# Editing a nanobody against a pyridoxamine 5'-phosphate oxidase domain protein

A serine on one of the target's helices sat where the nanobody's framework and two of its binding loops met. The target was a pyridoxamine 5'-phosphate oxidase N-terminal domain-containing protein. All structures here were computed, so every effect on binding is a prediction, not a measurement.

Target sequence: MVKMPPDVQEAISKQSPVPVATADSAGKPNVVFVGFLRIVDDETIQIADNFFDKTAANLGENPHVSIVVYDGEKKKSFQIKGSVEIVTEGSVYADVVAWVHAKSKALPAKAAVVMHVEEVYNAMYGPDAGKRII

Starting nanobody: QVQLQESGGGLVQPGGSLRLSCAASGFTVSESAMYWVRQAPEKGLEWVSTIRKGTGSTYYKDSVKGRFTVSRDNAKNTLYLQMNSLKPEDAAQYYCATYRVRGGRLLDYRGQGTQVTVSS

That serine, target Ser91, shared its helix with Val92 and Asp95, while nearby strands carried Val40, Glu85 and His116. Numbering runs sequentially along each chain, not by an antibody scheme. Every edit was made to the binder, starting from the best design so far, the current lead.

## 1. Positions 98 and 108

The first variant put valine in place of Thr98 and leucine in place of Asp108, both in CDR3. Thr98 grazed target Ser91, while Asp108 lay against target Gly90 and hydrogen-bonded to Ser91's backbone and side chain.

According to the structural model, these edits decreased binding, and they were dropped. No reliable binding arrangement emerged. Leucine cannot form the aspartate's hydrogen bonds, a plausible cost, though neither edit was tested alone.

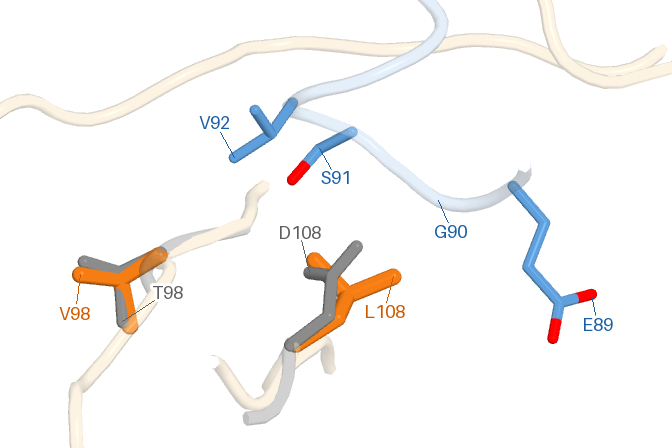
Binder Leu108 and Val98, overlaid on the earlier pose near target Gly90 and Ser91, with old side chains gray, new ones orange and target residues blue. Here and below, any dashes link polar atoms that lie close in one sampled model; the description keeps to bonds found in a majority of the models.

## 2. Positions 99, 106 and 108

Next came leucine in place of Tyr99, tyrosine in place of Leu106 and glycine in place of Asp108. Tyr99 touched target Val92, Leu106 met target Glu85, Val92 and Val114, and Asp108 held target Ser91.

This binder was predicted to engage less tightly than the current lead. Its placement was uncertain, but disturbed packing and lost hydrogen bonds could both have contributed.

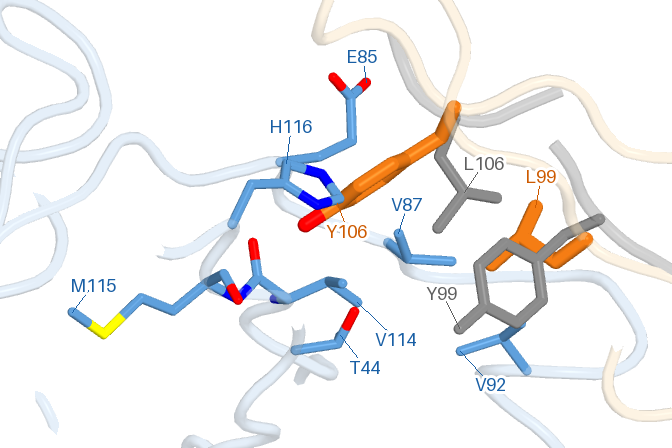
Binder Tyr106 and Leu99, overlaid on the earlier pose near target Glu85, Val92 and Val114.

## 3. Position 101

Proline went in place of Val101, a CDR3 residue resting against target His116.

After this edit, the binder was expected to bind more loosely. The model settled on no dependable complex. Proline restricts the backbone, which may have been unfavorable in this particular loop sequence.

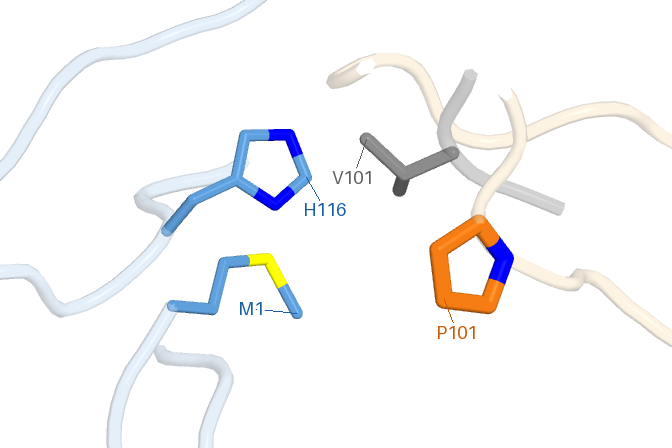
Proline in place of binder Val101, near target Met1 and His116.

## 4. Positions 99, 105 and 106

This variant carried arginine in place of Tyr99, serine in place of Arg105 and phenylalanine in place of Leu106. Tyr99 and Leu106 shared target Val92, and Arg105 brushed target Glu85.

In the model, the edits decreased binding and left the contacts unresolved. A charge and a bulkier ring may have fitted poorly against the target's valines.

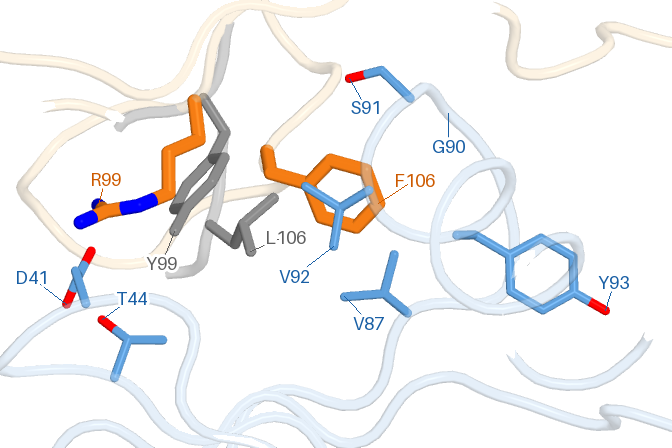
Binder Phe106 and Arg99, overlaid on the earlier pose near target Asp41, Val87 and Val92.

## 5. Position 99

Phenylalanine in place of Tyr99 removed only the hydroxyl from the ring touching target Val92.

The resulting binder was predicted to engage less tightly than the current lead, with no trustworthy orientation. The hydroxyl apparently mattered, although the tyrosine's packing contact did not explain why.

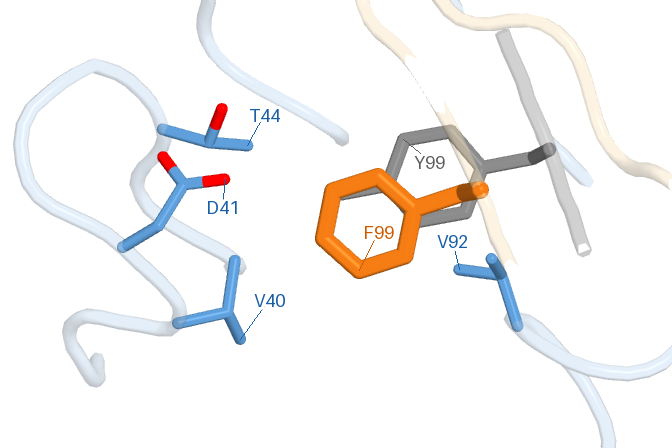
Phenylalanine in place of binder Tyr99, near target Asp41, Thr44 and Val92.

## 6. Positions 50, 52 and 105

Valine went in place of Thr50, alanine in place of Arg52 and isoleucine in place of Arg105. In CDR2, Thr50 hydrogen-bonded to target Asp95, and Arg52 leaned on target Val40 near the like-charged Arg38. Arg105 skimmed target Glu85.

After these edits, modelled binding was looser and the geometry uncertain. Valine resembles threonine but lacks its hydroxyl, so a lost bond to Asp95 was one possible cause.

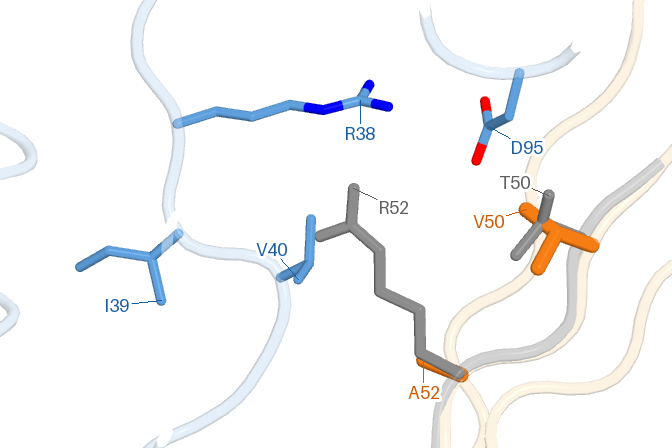
Binder Ala52 and Val50, overlaid on the earlier pose near target Arg38, Val40 and Asp95.

## 7. Position 104

The starting design next received arginine in place of Gly104, a CDR3 residue that scarcely reached target Glu85.

According to the structural model, this edit increased binding, and the variant became the current lead. Arg104 lay against target Ser83, suggesting that its length added contact beyond glycine's reach in this version of the loop.

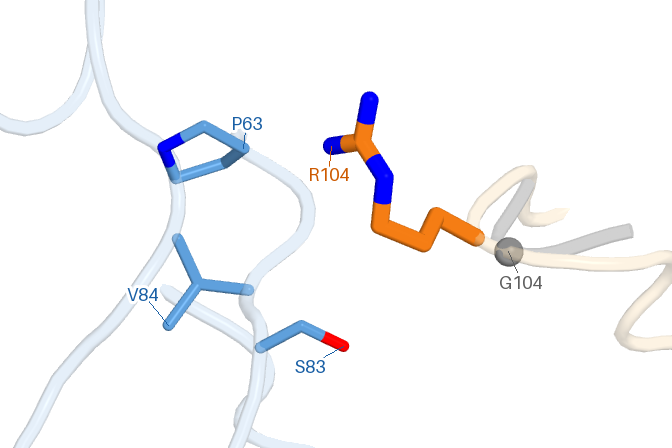
Arginine in place of binder Gly104, near target Pro63, Ser83 and Val84.

## 8. Positions 53, 105 and 106

Tyrosine went in place of Lys53, phenylalanine in place of Arg105 and tyrosine in place of Leu106. Lys53, in CDR2, formed salt bridges with target Asp41 and Glu43. Arg105 grazed target Glu85, and Leu106 contacted target Glu85 and Val114.

This binder was predicted to engage far less tightly than the current lead and could not be placed reliably. Losing the lysine's charge pairing probably hurt, and the added rings may have crowded the interface.

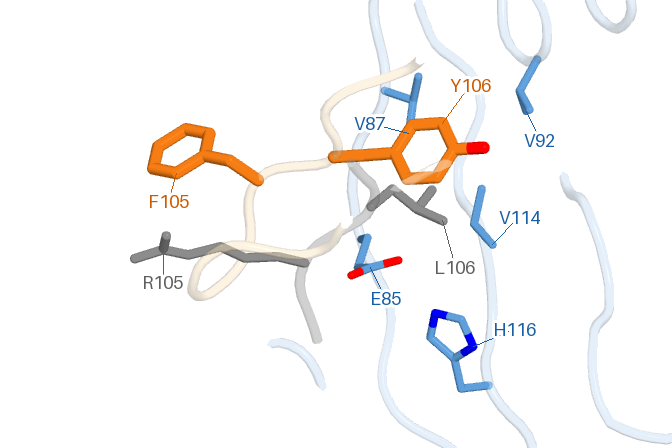
Binder Tyr106 and Phe105, near target Glu85, Val87 and Val114.

## 9. Position 101

Proline in place of Val101, the neighbor of target His116, was now tried alongside Arg104.

After this edit, the binder was expected to bind much more loosely. No clear interface emerged to explain the result, but Arg104 alone seemed insufficient to accommodate proline.

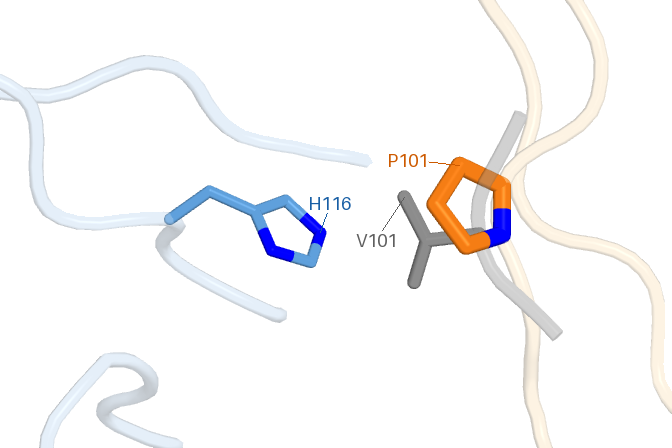
Proline in place of binder Val101, beside target His116.

## 10. Position 52

Alanine went in place of Arg52, which in the current lead touched target Val40 and hydrogen-bonded to the backbone of target Ile39, close to target Arg38.

In the model, the edit sharply decreased binding and left no dependable pose. The arginine's packing and hydrogen bond probably outweighed any repulsion from Arg38.

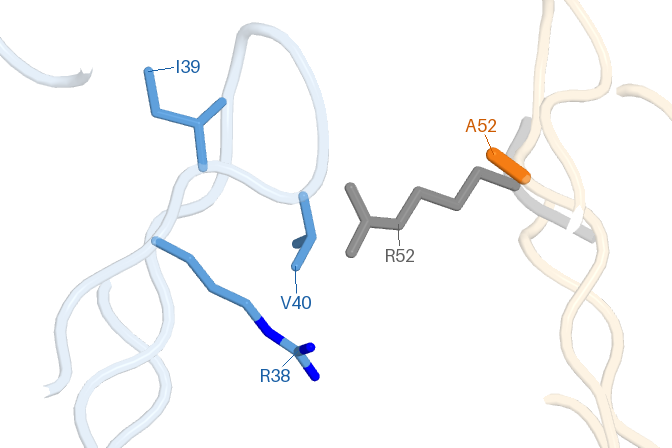
Binder Ala52, overlaid on the earlier pose near target Arg38, Ile39 and Val40.

## 11. Positions 52 and 106

This variant had phenylalanine in place of Arg52, the partner of target Ile39 and Val40, and threonine in place of Leu106, which met target Glu85 and Val114.

Its predicted grip was far weaker than the current lead's, and its contacts were unresolved. Phenylalanine offers bulk without a side-chain hydrogen bond, and threonine is shorter and more polar than leucine, so either could have been responsible.

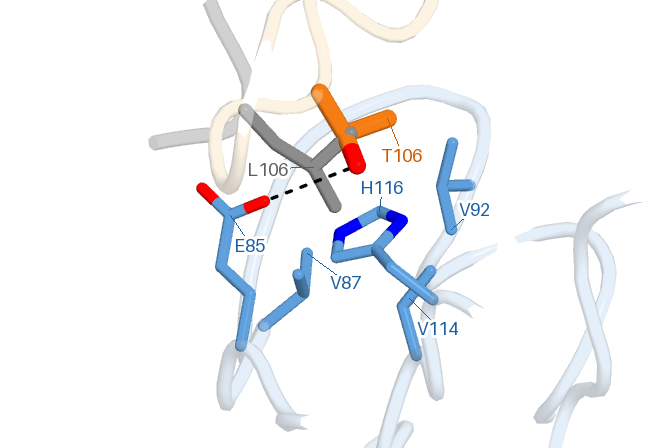
Threonine in place of binder Leu106, near target Glu85, Val92 and Val114.

## 12. Positions 58, 100 and 105

Isoleucine went in place of Thr58 in CDR2, with glutamate in place of Arg100 and lysine in place of Arg105 in CDR3. The first two had no steady target contact, and Arg105 only brushed target Glu85.

After these edits, the binder was predicted to bind much tighter, and all three were carried forward. Lys105 formed a salt bridge with Glu85, while binder Leu106 lost its packing there. The bridge may have helped, as may indirect effects on loop shape or charge, but no edit was isolated.

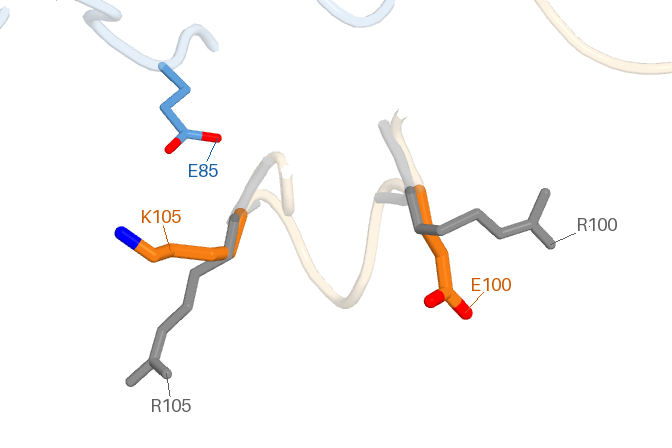
Binder Lys105 and Glu100, shown with target Glu85.

## 13. Positions 52 and 104

Serine went in place of Arg52 and tyrosine in place of Arg104. Arg52 still held target Ile39 and Val40. Arg104 now touched and hydrogen-bonded to target Ser83 and formed a salt bridge with target Glu118.

According to the structural model, the pair greatly decreased binding. No convincing complex formed. As with alanine, shortening residue 52 could account for the loss, though the tyrosine may have contributed.

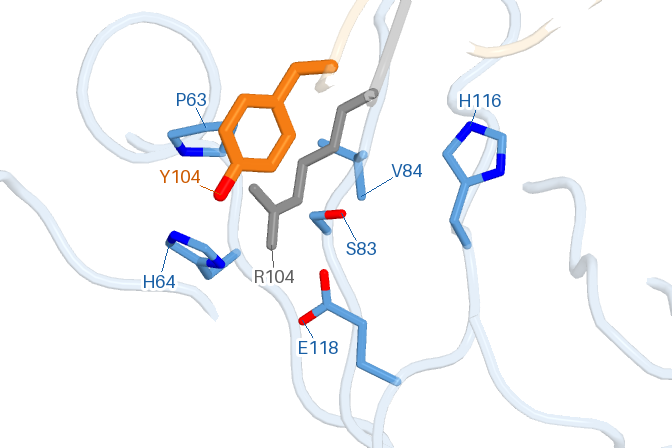
Tyrosine in place of binder Arg104, near target Ser83 and Glu118.

## 14. Position 104

Glycine in place of Arg104 removed the side chain that reached target Ser83 and Glu118.

This binder was predicted to engage about as tightly as the current lead, which was retained. Gly104 grazed target Glu85, binder Lys105 lost its bridge to that residue, and binder Arg52 gained one with target Asp95. Arg104 thus seemed dispensable in this background, perhaps because other contacts compensated.

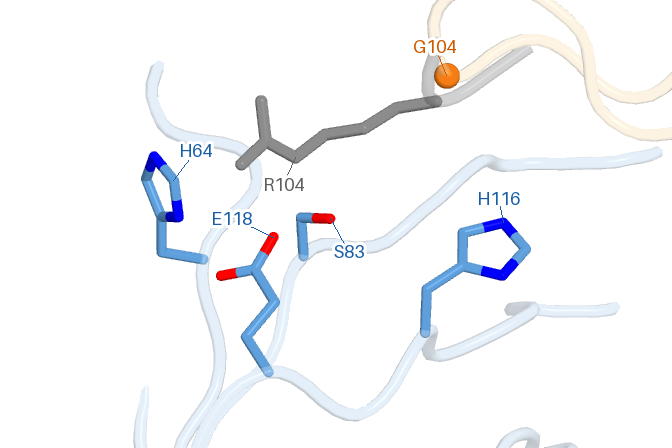
Glycine in place of binder Arg104, near target Ser83, His116 and Glu118.

## 15. Positions 50, 101 and 104

Lysine went in place of Thr50, histidine in place of Val101 and threonine in place of Arg104. On the target, Thr50 had contacted Asp95, Val101 had met His116, and Arg104 had reached Ser83 and Glu118.

After these edits, computed binding was far looser. Yet Lys50 formed a salt bridge with Asp95, and both His101 and the backbone of Thr104 hydrogen-bonded to His116. However, Lys50 also sat near positive target Arg38, and binder Lys53 lost its bridge to target Glu43. Such costs may have outweighed the new bonds.

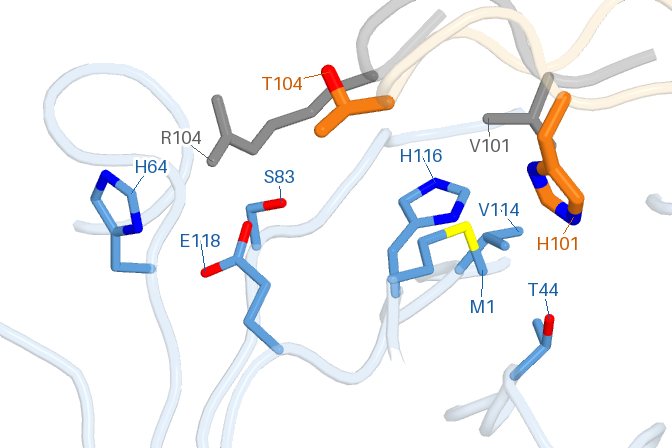
Binder Thr104 and His101, near target Met1, Ser83, His116 and Glu118.

## 16. Positions 101 and 107

Proline in place of Val101 came with isoleucine in place of Leu107, also in CDR3. Val101 rested on target His116, while Leu107 had no lasting target contact.

In the model, the pair increased binding, making this variant the current lead. Pro101 kept the His116 contact. Binder Arg104 moved from target Ser83 to hydrogen-bond with the backbones of target Leu59 and Gly60. Binder Leu106 regained packing against target Glu85 but lost a backbone hydrogen bond to it, and Lys105 lost its salt bridge.

Because proline had twice been unfavorable, its effect probably depended on Ile107, the edits from variant 12, or both.

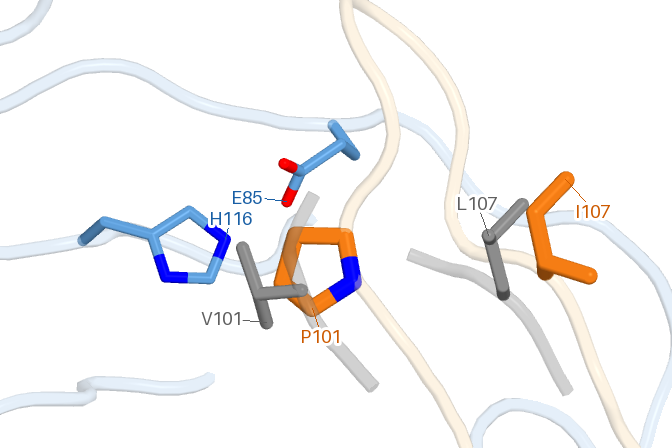
Binder Pro101 and Ile107, shown with target Glu85 and His116.

## 17. Positions 57, 104 and 105

Asparagine went in place of Ser57, glycine in place of Arg104 and arginine in place of Lys105. Ser57, in CDR2, made no steady contact. Arg104 met target Leu59, Gly60 and Pro63, and Lys105 skimmed target Glu85.

This binder was predicted to engage about as tightly as the current lead, and the edits were not kept. Asn57 found no steady partner, while Gly104 and Arg105 only brushed Glu85, again suggesting that Arg104's contacts were optional.

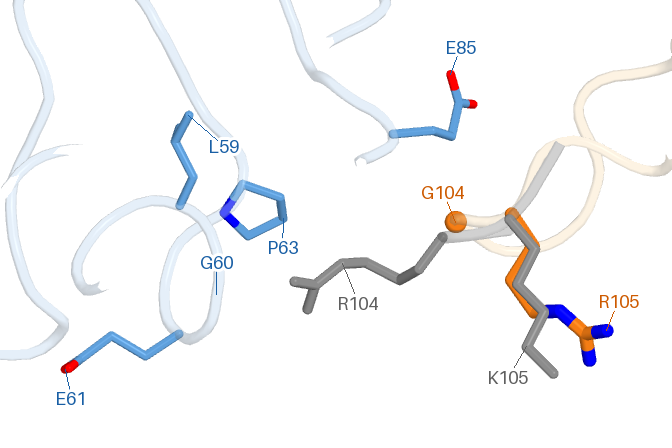
Binder Gly104 and Arg105, near target Leu59, Gly60, Pro63 and Glu85.

## What the predictions favored

Variant 16 was the best design overall, with a confidently modelled interface and much stronger predicted binding than the start. It carried the new residues Ile58, Glu100, Pro101, Arg104, Lys105 and Ile107.

Final sequence: QVQLQESGGGLVQPGGSLRLSCAASGFTVSESAMYWVRQAPEKGLEWVSTIRKGTGSIYYKDSVKGRFTVSRDNAKNTLYLQMNSLKPEDAAQYYCATYEPRGRKLIDYRGQGTQVTVSS

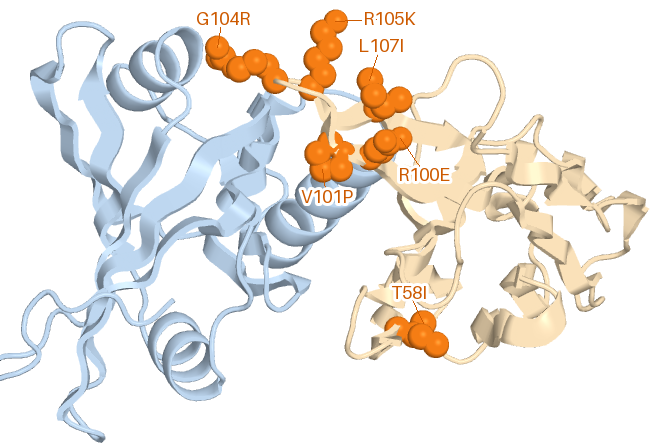
The final complex, with the target pale blue, the binder pale orange and side chains that differ from the start as orange spheres.

Binder Tyr35, Val37, Leu45 and Trp47 covered the target from Gly90 to Ala98 with aromatic and aliphatic side chains, though none was varied. The clearest predicted preferences were for arginine at binder position 52, against target Ile39 and Val40, and tyrosine at 99, against target Val92.

Combined edits suggested, less directly, keeping a small hydroxyl side chain at 50 for target Asp95, a positive charge at 53 for target Asp41 and Glu43, leucine at 106 for the target's valines, and aspartate at 108 for target Ser91. Position 101 suited a compact nonpolar residue against target His116, with proline favored only alongside other edits. In later leads, position 104 accepted arginine or glycine, and 105 appeared to accept lysine or arginine.

The predictions argued against shortening Arg52, removing Tyr99's hydroxyl or, more tentatively, placing aromatic or polar residues at 106 and a positive charge at 50.